Mutations in a minibinder against Clostridium cobalt chelatase

The target is cobalt chelatase from Clostridium: MSKAIIVVSFGTANLEGLEVLEAFEEEIRESVNGKYHVCKAFTSSVLSNILFNKYGKIVPRLEEVLFNLSNDRYKEVYIQPLHVIEGSEYSNIEKTIKEYDYSFSKITLGNVLMSNKDGNLKESCNLIVNTMEDNLMKTDNIVLVGHGSKTINTDAYNILKGVFIEHGYKNVYIGTLEGEIRREDVITELLKDNIKNITLAPVLMLPGNHIKKDIFGECNSWKASIKEHNINVTSSKKALLEYKEIREYYINNIK

Starting binder: MSIDEQVSELVEEITRIQGYDERQARILRRIIRKLFEALSDVSGVDLDKVRNYKREVFRPDWYRR

Folding the sequences together gives this model.
Amino acid sequence: MSKAIIVVSFGTANLEGLEVLEAFEEEIRESVNGKYHVCKAFTSSVLSNILFNKYGKIVPRLEEVLFNLSNDRYKEVYIQPLHVIEGSEYSNIEKTIKEYDYSFSKITLGNVLMSNKDGNLKESCNLIVNTMEDNLMKTDNIVLVGHGSKTINTDAYNILKGVFIEHGYKNVYIGTLEGEIRREDVITELLKDNIKNITLAPVLMLPGNHIKKDIFGECNSWKASIKEHNINVTSSKKALLEYKEIREYYINNIK
Amino acid sequence: MSIDEQVSELVEEITRIQGYDERQARILRRIIRKLFEALSDVSGVDLDKVRNYKREVFRPDWYRR
Repeated sequence: MSKAIIVVSFGTANLEGLEVLEAFEEEIRESVNGKYHVCKAFTSSVLSNILFNKYGKIVPRLEEVLFNLSNDRYKEVYIQPLHVIEGSEYSNIEKTIKEYDYSFSKITLGNVLMSNKDGNLKESCNLIVNTMEDNLMKTDNIVLVGHGSKTINTDAYNILKGVFIEHGYKNVYIGTLEGEIRREDVITELLKDNIKNITLAPVLMLPGNHIKKDIFGECNSWKASIKEHNINVTSSKKALLEYKEIREYYINNIK
Repeated sequence: MSIDEQVSELVEEITRIQGYDERQARILRRIIRKLFEALSDVSGVDLDKVRNYKREVFRPDWYRR
């Protein structure tokens, strides 16, 4: 076998998140009908180590998978990142791939979900909105929480917000866990706009501690903090990769 | 034992088991050093567990997992 597909994420030590990722890996394997070796990798050394130490589960780092594939004389590698936006983690993948330019006949790096490459960002945002609509129950007011990054791509989130509005959502607010638009900023805007009820939903790829604790936890969470301001919160807890339409989008691009 | 010595011992062991040539061993050393650097600030890291983990990652049948 000379062709491989690697599904790359930052990583998770959460078993629910890993199960979602493993199911997606298996869906890809089934869709390529034995033509590719399909595997997964993390970019985080810490999360790979924690996962092994706690559960004995092995998810190598990207560079370790590439090293093994190169030594087993693979010729072509397709790398599918699971990042929602382009950030420093995606740039690190690009750097890692360059170290293997001579080791393979072809390396292909797929796009992040909300990529502005090839001018497809609005199409990707329409996919996200259409996918989430049944879970959001078409409420008037939506608060979305993305991960963000230290180098924020505010254009992607702003375009997503615009597409939600085009689909009939009256008030859409997007904040981040690590970006410039914080929980307190979103709460300030909700109060300014006299919002009394919202649907709260993540724009995160995998279930995990961010969704369970930081967004929907009982204390010091987005949900708890918004409720403290007498705003009713309906919870939409699904991560993006838990939606069939998102998984099918990636599989159709990989083919 | 220093970080450099621990990296070298792990690289030598894996290289011997796998039969890596010198170019492969050099690349492996860079990979393992990056790992130890990433873990250097994490308290409670058990280096024997890290070594066991990397023995599993670089086994000849790694692709069947």

All structures and outcomes described here are computed, and none has been measured experimentally.

The first candidate mutates tyrosine 53 to phenylalanine and phenylalanine 58 to glutamate in the binder's third helix. In the starting baseline, Tyr53 lies against target Ser48, Asn49, Phe52 and Ile58 and hydrogen-bonds to the Val59 backbone, while Phe58 rests on target Glu64 and Phe67. The pair is predicted to diminish binding greatly, and no reliable complex emerges. Glutamate probably sacrifices aromatic packing and repels target Glu64, although the two mutations cannot be judged separately.

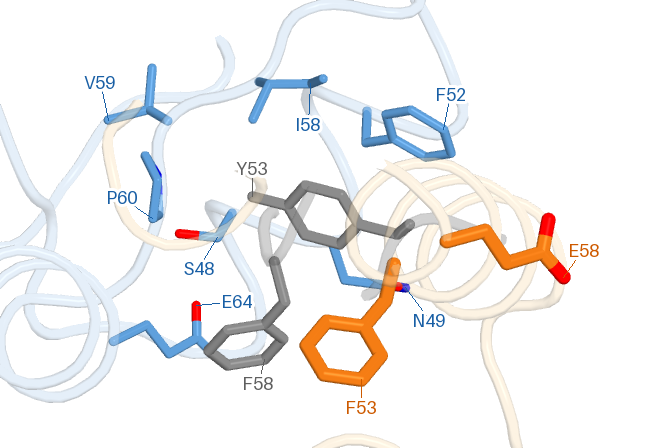
Tyrosine 53 to phenylalanine and phenylalanine 58 to glutamate, overlaid on the baseline pose near target Phe52, Ile58 and Glu64, with old side chains gray, new ones orange and target residues blue. Throughout, dashed lines are the polar contacts of just the one model drawn; the description keeps to bonds found in a majority of the models.

Leucine 28 to histidine alters a residue of the binder's second helix that contacts target Phe67. This candidate is a much poorer predicted binder. Its placement is uncertain, but polar histidine may be a poor substitute for leucine against a phenyl ring.

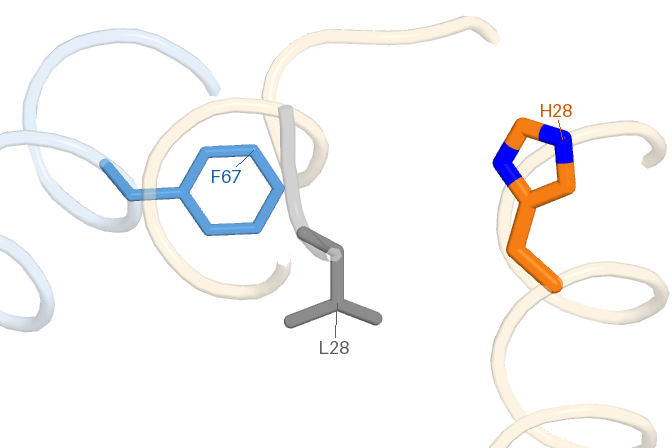
Leucine 28 to histidine, overlaid on the baseline pose beside target Phe67.

Phenylalanine 58 to tyrosine adds a hydroxyl to the binder ring that meets target Glu64 and Phe67. The mutation is predicted to be severely damaging. No dependable bound arrangement is found, possibly because the site cannot accommodate or solvate the hydroxyl.

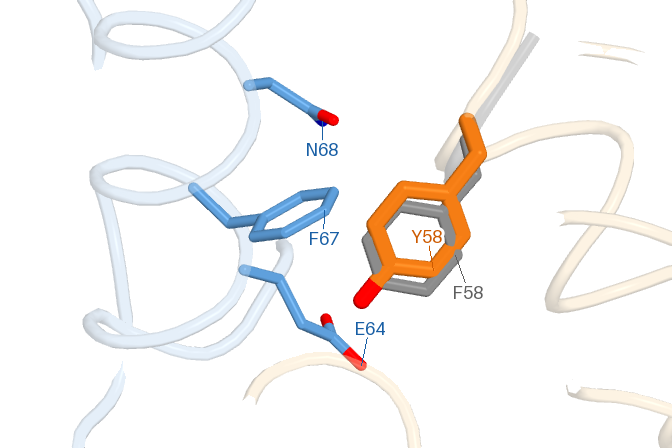
Phenylalanine 58 to tyrosine, with target Glu64, Phe67 and Asn68.

The next candidate combines glutamine 24 to histidine with arginine 30 to tyrosine in the second helix. Binder Gln24 contacts target Phe67 and hydrogen-bonds to Asn71, whereas binder Arg30 only grazes target Glu99. Together the mutations are predicted to diminish binding sharply, leaving the pose unresolved. Histidine might miss the glutamine's hydrogen bond, or the arginine's charge might matter near Glu99.

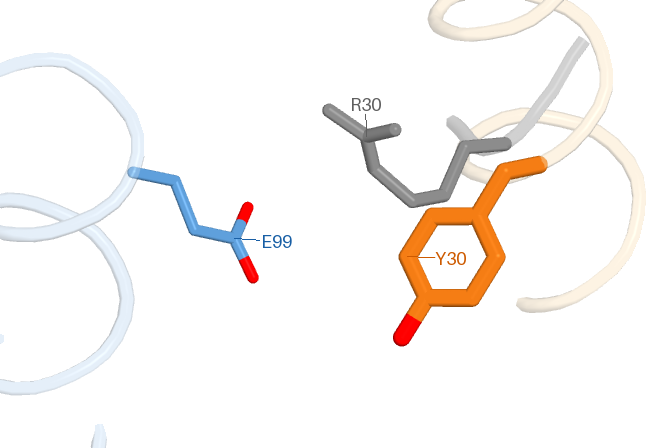
Arginine 30 to tyrosine, overlaid on the baseline pose near target Glu99.

Isoleucine 31 to aspartate replaces a second-helix residue that nestles against target Glu63, Glu64 and Phe67 and makes a backbone hydrogen bond with Arg61. The result is a far poorer predicted binder with no trustworthy pose. A carboxylate would likely remove nonpolar packing while repelling both target glutamates.

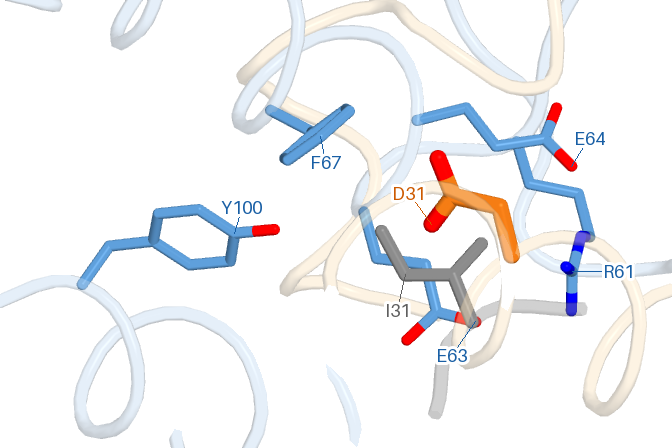
Isoleucine 31 to aspartate, overlaid on the baseline pose among target Arg61, Glu63, Glu64 and Phe67.

Isoleucine 31 to histidine revisits that site, together with tryptophan 62 to threonine in the binder's C-terminal loop. Trp62 lies on target Asn68 and Leu69 and hydrogen-bonds to Asp72. The combination is predicted to be highly damaging, and its contacts cannot be assigned. Both mutations reduce hydrophobic surface, so either could be responsible.

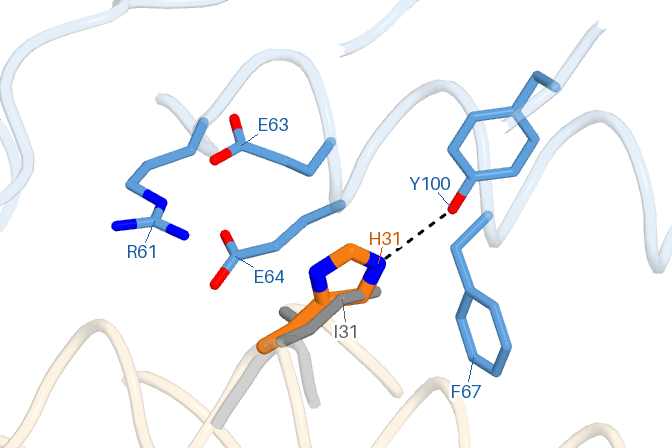
Isoleucine 31 to histidine, with target Arg61, Glu63, Glu64 and Phe67.

Phenylalanine 58 to threonine puts a small polar side chain where the binder's ring meets target Glu64 and Phe67. It is predicted to diminish binding greatly, again without a settled complex. Taken with the tyrosine result, this suggests that both the size and the nonpolar character of phenylalanine matter.

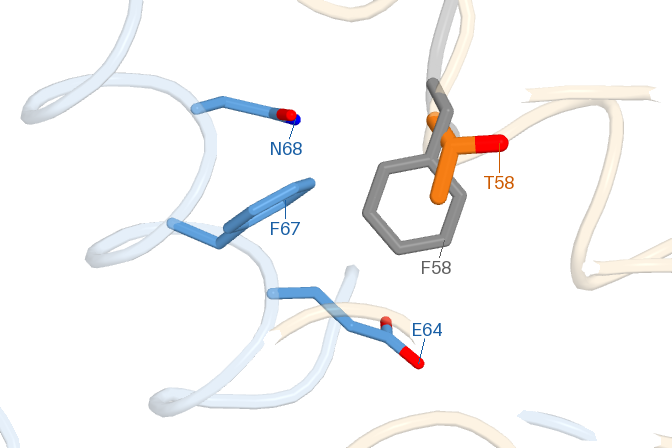
Phenylalanine 58 to threonine, with target Glu64, Phe67 and Asn68.

Still on the starting sequence, tyrosine 63 to threonine changes a binder loop residue that leans on target His37. This candidate is a better predicted binder and becomes the baseline. Thr63 also touches His37, so the contacts do not explain the gain.

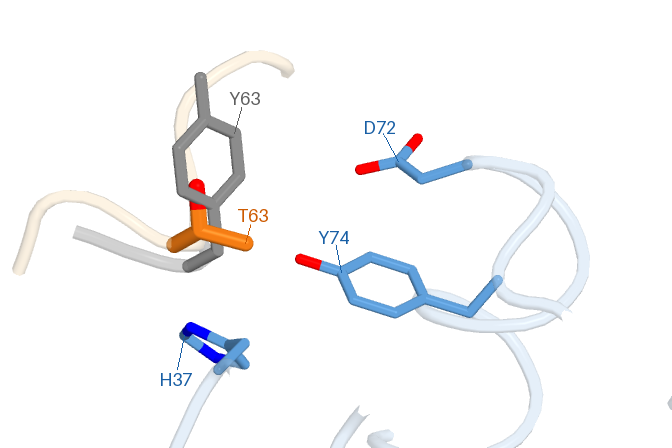
Tyrosine 63 to threonine, with target His37, Asp72 and Tyr74.

Valine 50 to alanine and threonine 63 to glycine shorten two binder residues, one in the third helix brushing target Asn49 and the other resting on target His37. The pair is predicted to be strongly damaging and is dropped. Ala50 still brushes Asn49, but Gly63 scarcely reaches His37. Binder Trp62 also loses His37 and binder Ile31 loses its backbone hydrogen bond with target Arg61, while binder Val42 picks up target Val46. A more flexible loop or looser helix packing could underlie these shifts.

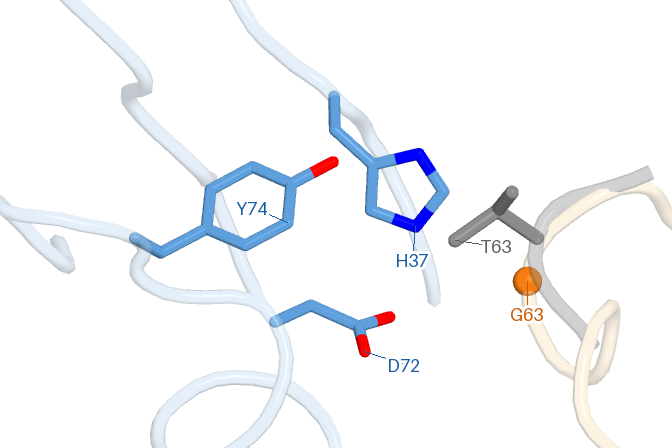
Threonine 63 to glycine, with target His37, Asp72 and Tyr74.

Leucine 28 to tyrosine and leucine 35 to methionine change second-helix residues that contact target Phe67 and Arg61, respectively. The candidate is a much poorer predicted binder, and the baseline stands. Tyr28 keeps the Phe67 contact, but Met35 only skims target Ser45 and Arg61. Binder Tyr53 loses a hydrogen bond to target Ser48 and contact with Asn49, and binder Trp62 leaves target His37. The longer side chains may displace the binder, though neither can be singled out.

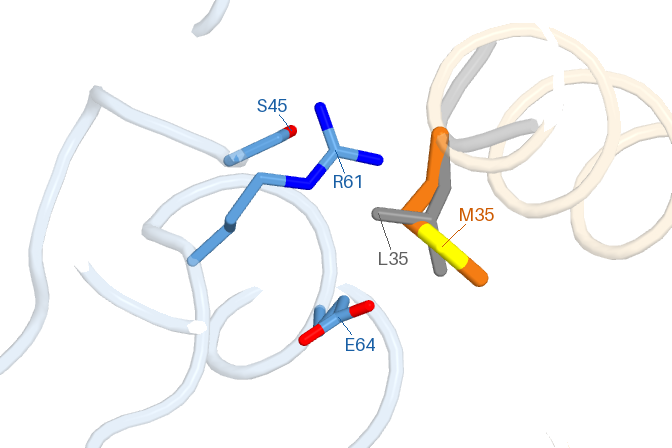
Leucine 35 to methionine, with target Ser45, Arg61 and Glu64.

Glutamate 56 to glutamine, in the third helix, comes with threonine 63 to arginine. The old residues touch target Ile58 and His37, respectively. The pair is predicted to boost binding, and both mutations enter the baseline. Gln56 now spans target Phe52 and Ile58, while Arg63 retains His37 and forms a salt bridge with target Asp72. The salt bridge from binder Arg30 to target Glu99 disappears, as do the contacts of binder Lys49 and Trp62 with target Asn53 and His37. Neutral glutamine may suit its hydrophobic neighbors better than glutamate, but its share of the gain is not isolated.

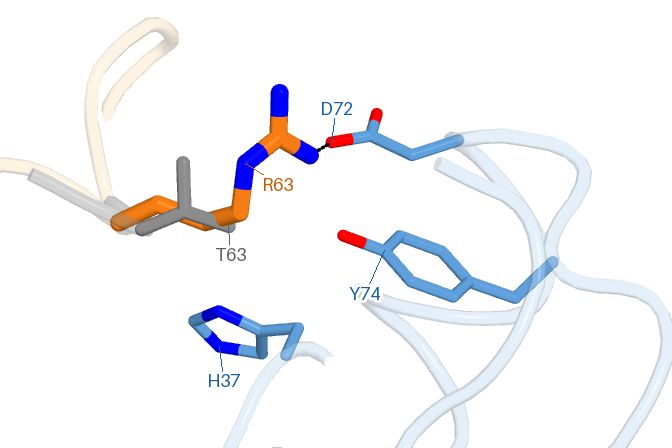
Threonine 63 to arginine, with target His37, Asp72 and Tyr74.

Leucine 35 to aspartate introduces a charge where the second helix rests against target Arg61. The mutation is predicted to be advantageous and is carried forward. Asp35 forms a salt bridge with Arg61 and hydrogen-bonds to target Ser45 and Asn49. Binder Arg30 regains its salt bridge, and binder Ile31 and Lys34 add packing on target Glu64 and Glu63, while binder Leu39 and Lys54 lose packing on target Ser45 and Glu64. A short carboxylate appears to complement this polar patch well enough to offset the nearby negative charge of Glu64.

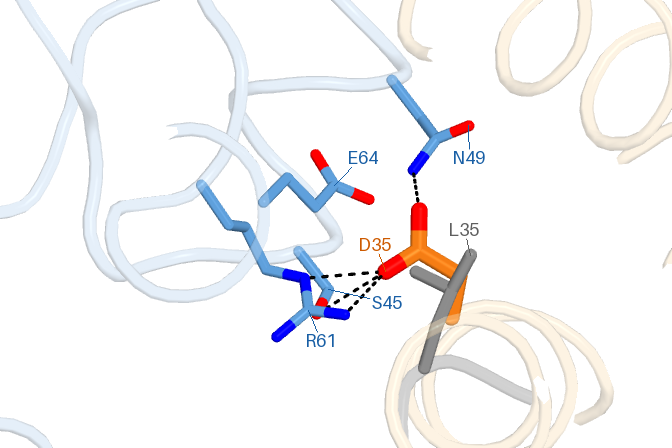
Leucine 35 to aspartate, with target Ser45, Asn49, Arg61 and Glu64.

Tyrosine 53 to valine replaces the binder residue that covers target Ser48, Asn49, Phe52 and Ile58 and hydrogen-bonds to Ser48 and the Val59 backbone. It is predicted to be tolerated, with no clear gain, so tyrosine stays. Val53 touches only Phe52. Binder Lys54 regains packing on target Glu64, while binder Tyr20 and Gln56 lose target Asn71 and Phe52. The contacts do not readily explain the neutral result, which suggests that much of the tyrosine's network is dispensable in this baseline.

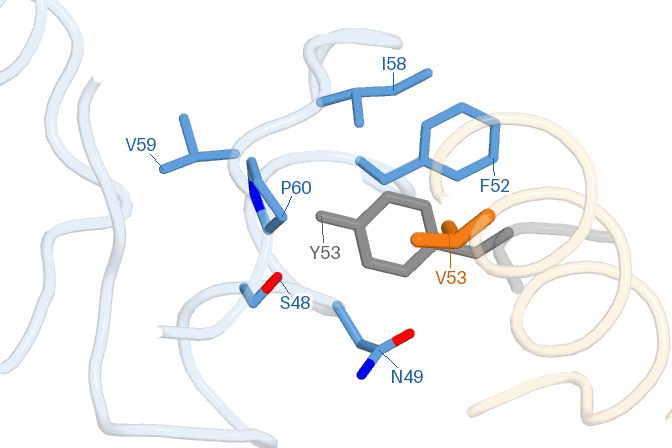
Tyrosine 53 to valine, with target Ser48, Asn49, Phe52, Ile58 and Val59.

Arginine 65 to valine changes the binder's C-terminal residue, which lies against target Ile58. Predicted binding is about the same, and the baseline is retained. Val65 keeps that contact, which probably depends on hydrocarbon surface rather than charge.

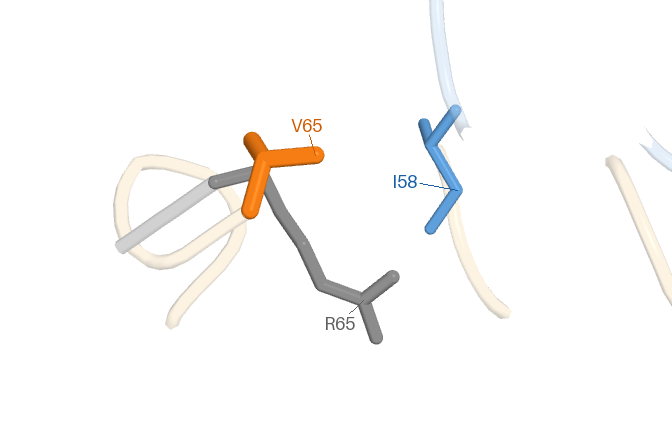
Arginine 65 to valine, with target Ile58.

Serine 8 to glutamate and aspartate 48 to glutamate affect residues in the binder's first and third helices that make no persistent target contact. The pair is predicted to be neutral and is not adopted. Binder Val50 gains target Asn49 and binder Tyr20 loses target Asn71. Neither glutamate engages the target, which likely explains the outcome.

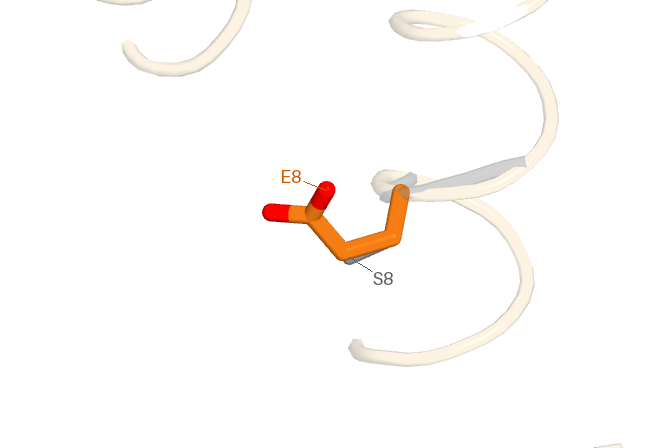
Serine 8 to glutamate, with no target residue near enough to draw.

Arginine 63 to glutamate reverses the charge of the binder residue that contacts target His37 and Tyr74 and pairs with Asp72. The reversal is predicted to be tolerated, and the baseline keeps arginine. The glutamate still touches His37 and hydrogen-bonds to Tyr74, despite sitting near the like charge of Asp72. Either the salt bridge contributes little or the new hydrogen bond compensates.

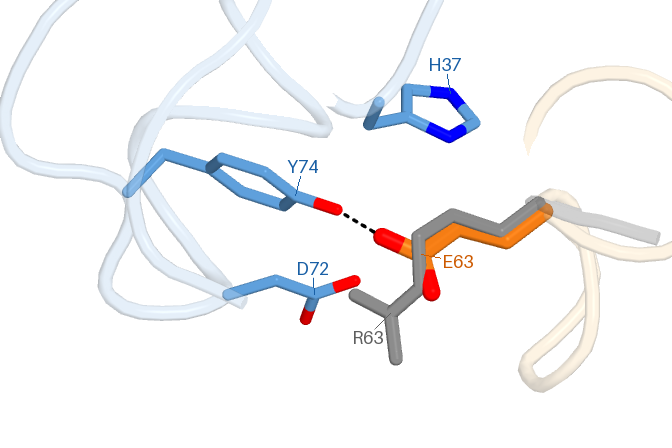
Arginine 63 to glutamate, with target His37, Asp72 and Tyr74.

The best design carries leucine 35 to aspartate, glutamate 56 to glutamine and tyrosine 63 to arginine. It is a far better predicted binder than the start, with a confidently modelled interface.

Final binder: MSIDEQVSELVEEITRIQGYDERQARILRRIIRKDFEALSDVSGVDLDKVRNYKRQVFRPDWRRR

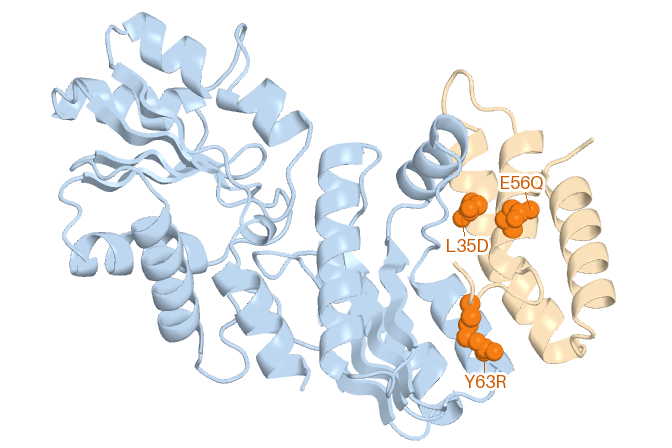
The final complex, with the target pale blue, the binder pale orange and side chains that differ from the start as orange spheres.

The predictions favor a nonpolar cluster around target Phe67, built from binder Leu28, Ile31 and Phe58. Histidine at 28, aspartate at 31, and tyrosine or threonine at 58 are each strongly disfavored. Binder Gln24 and Trp62 supply flanking hydrogen bonds and seem worth keeping, although they were changed only in pairs. Beside target Arg61, Ser45 and Asn49, the predictions prefer aspartate to leucine at binder position 35. Neutral glutamine at 56 and arginine at 63 are favored together, but position 63 also accepts threonine or glutamate, while glycine there, tested only with alanine at 50, is best avoided. Binder positions 53 and 65 appear more permissive, each accepting valine with little predicted change in binding.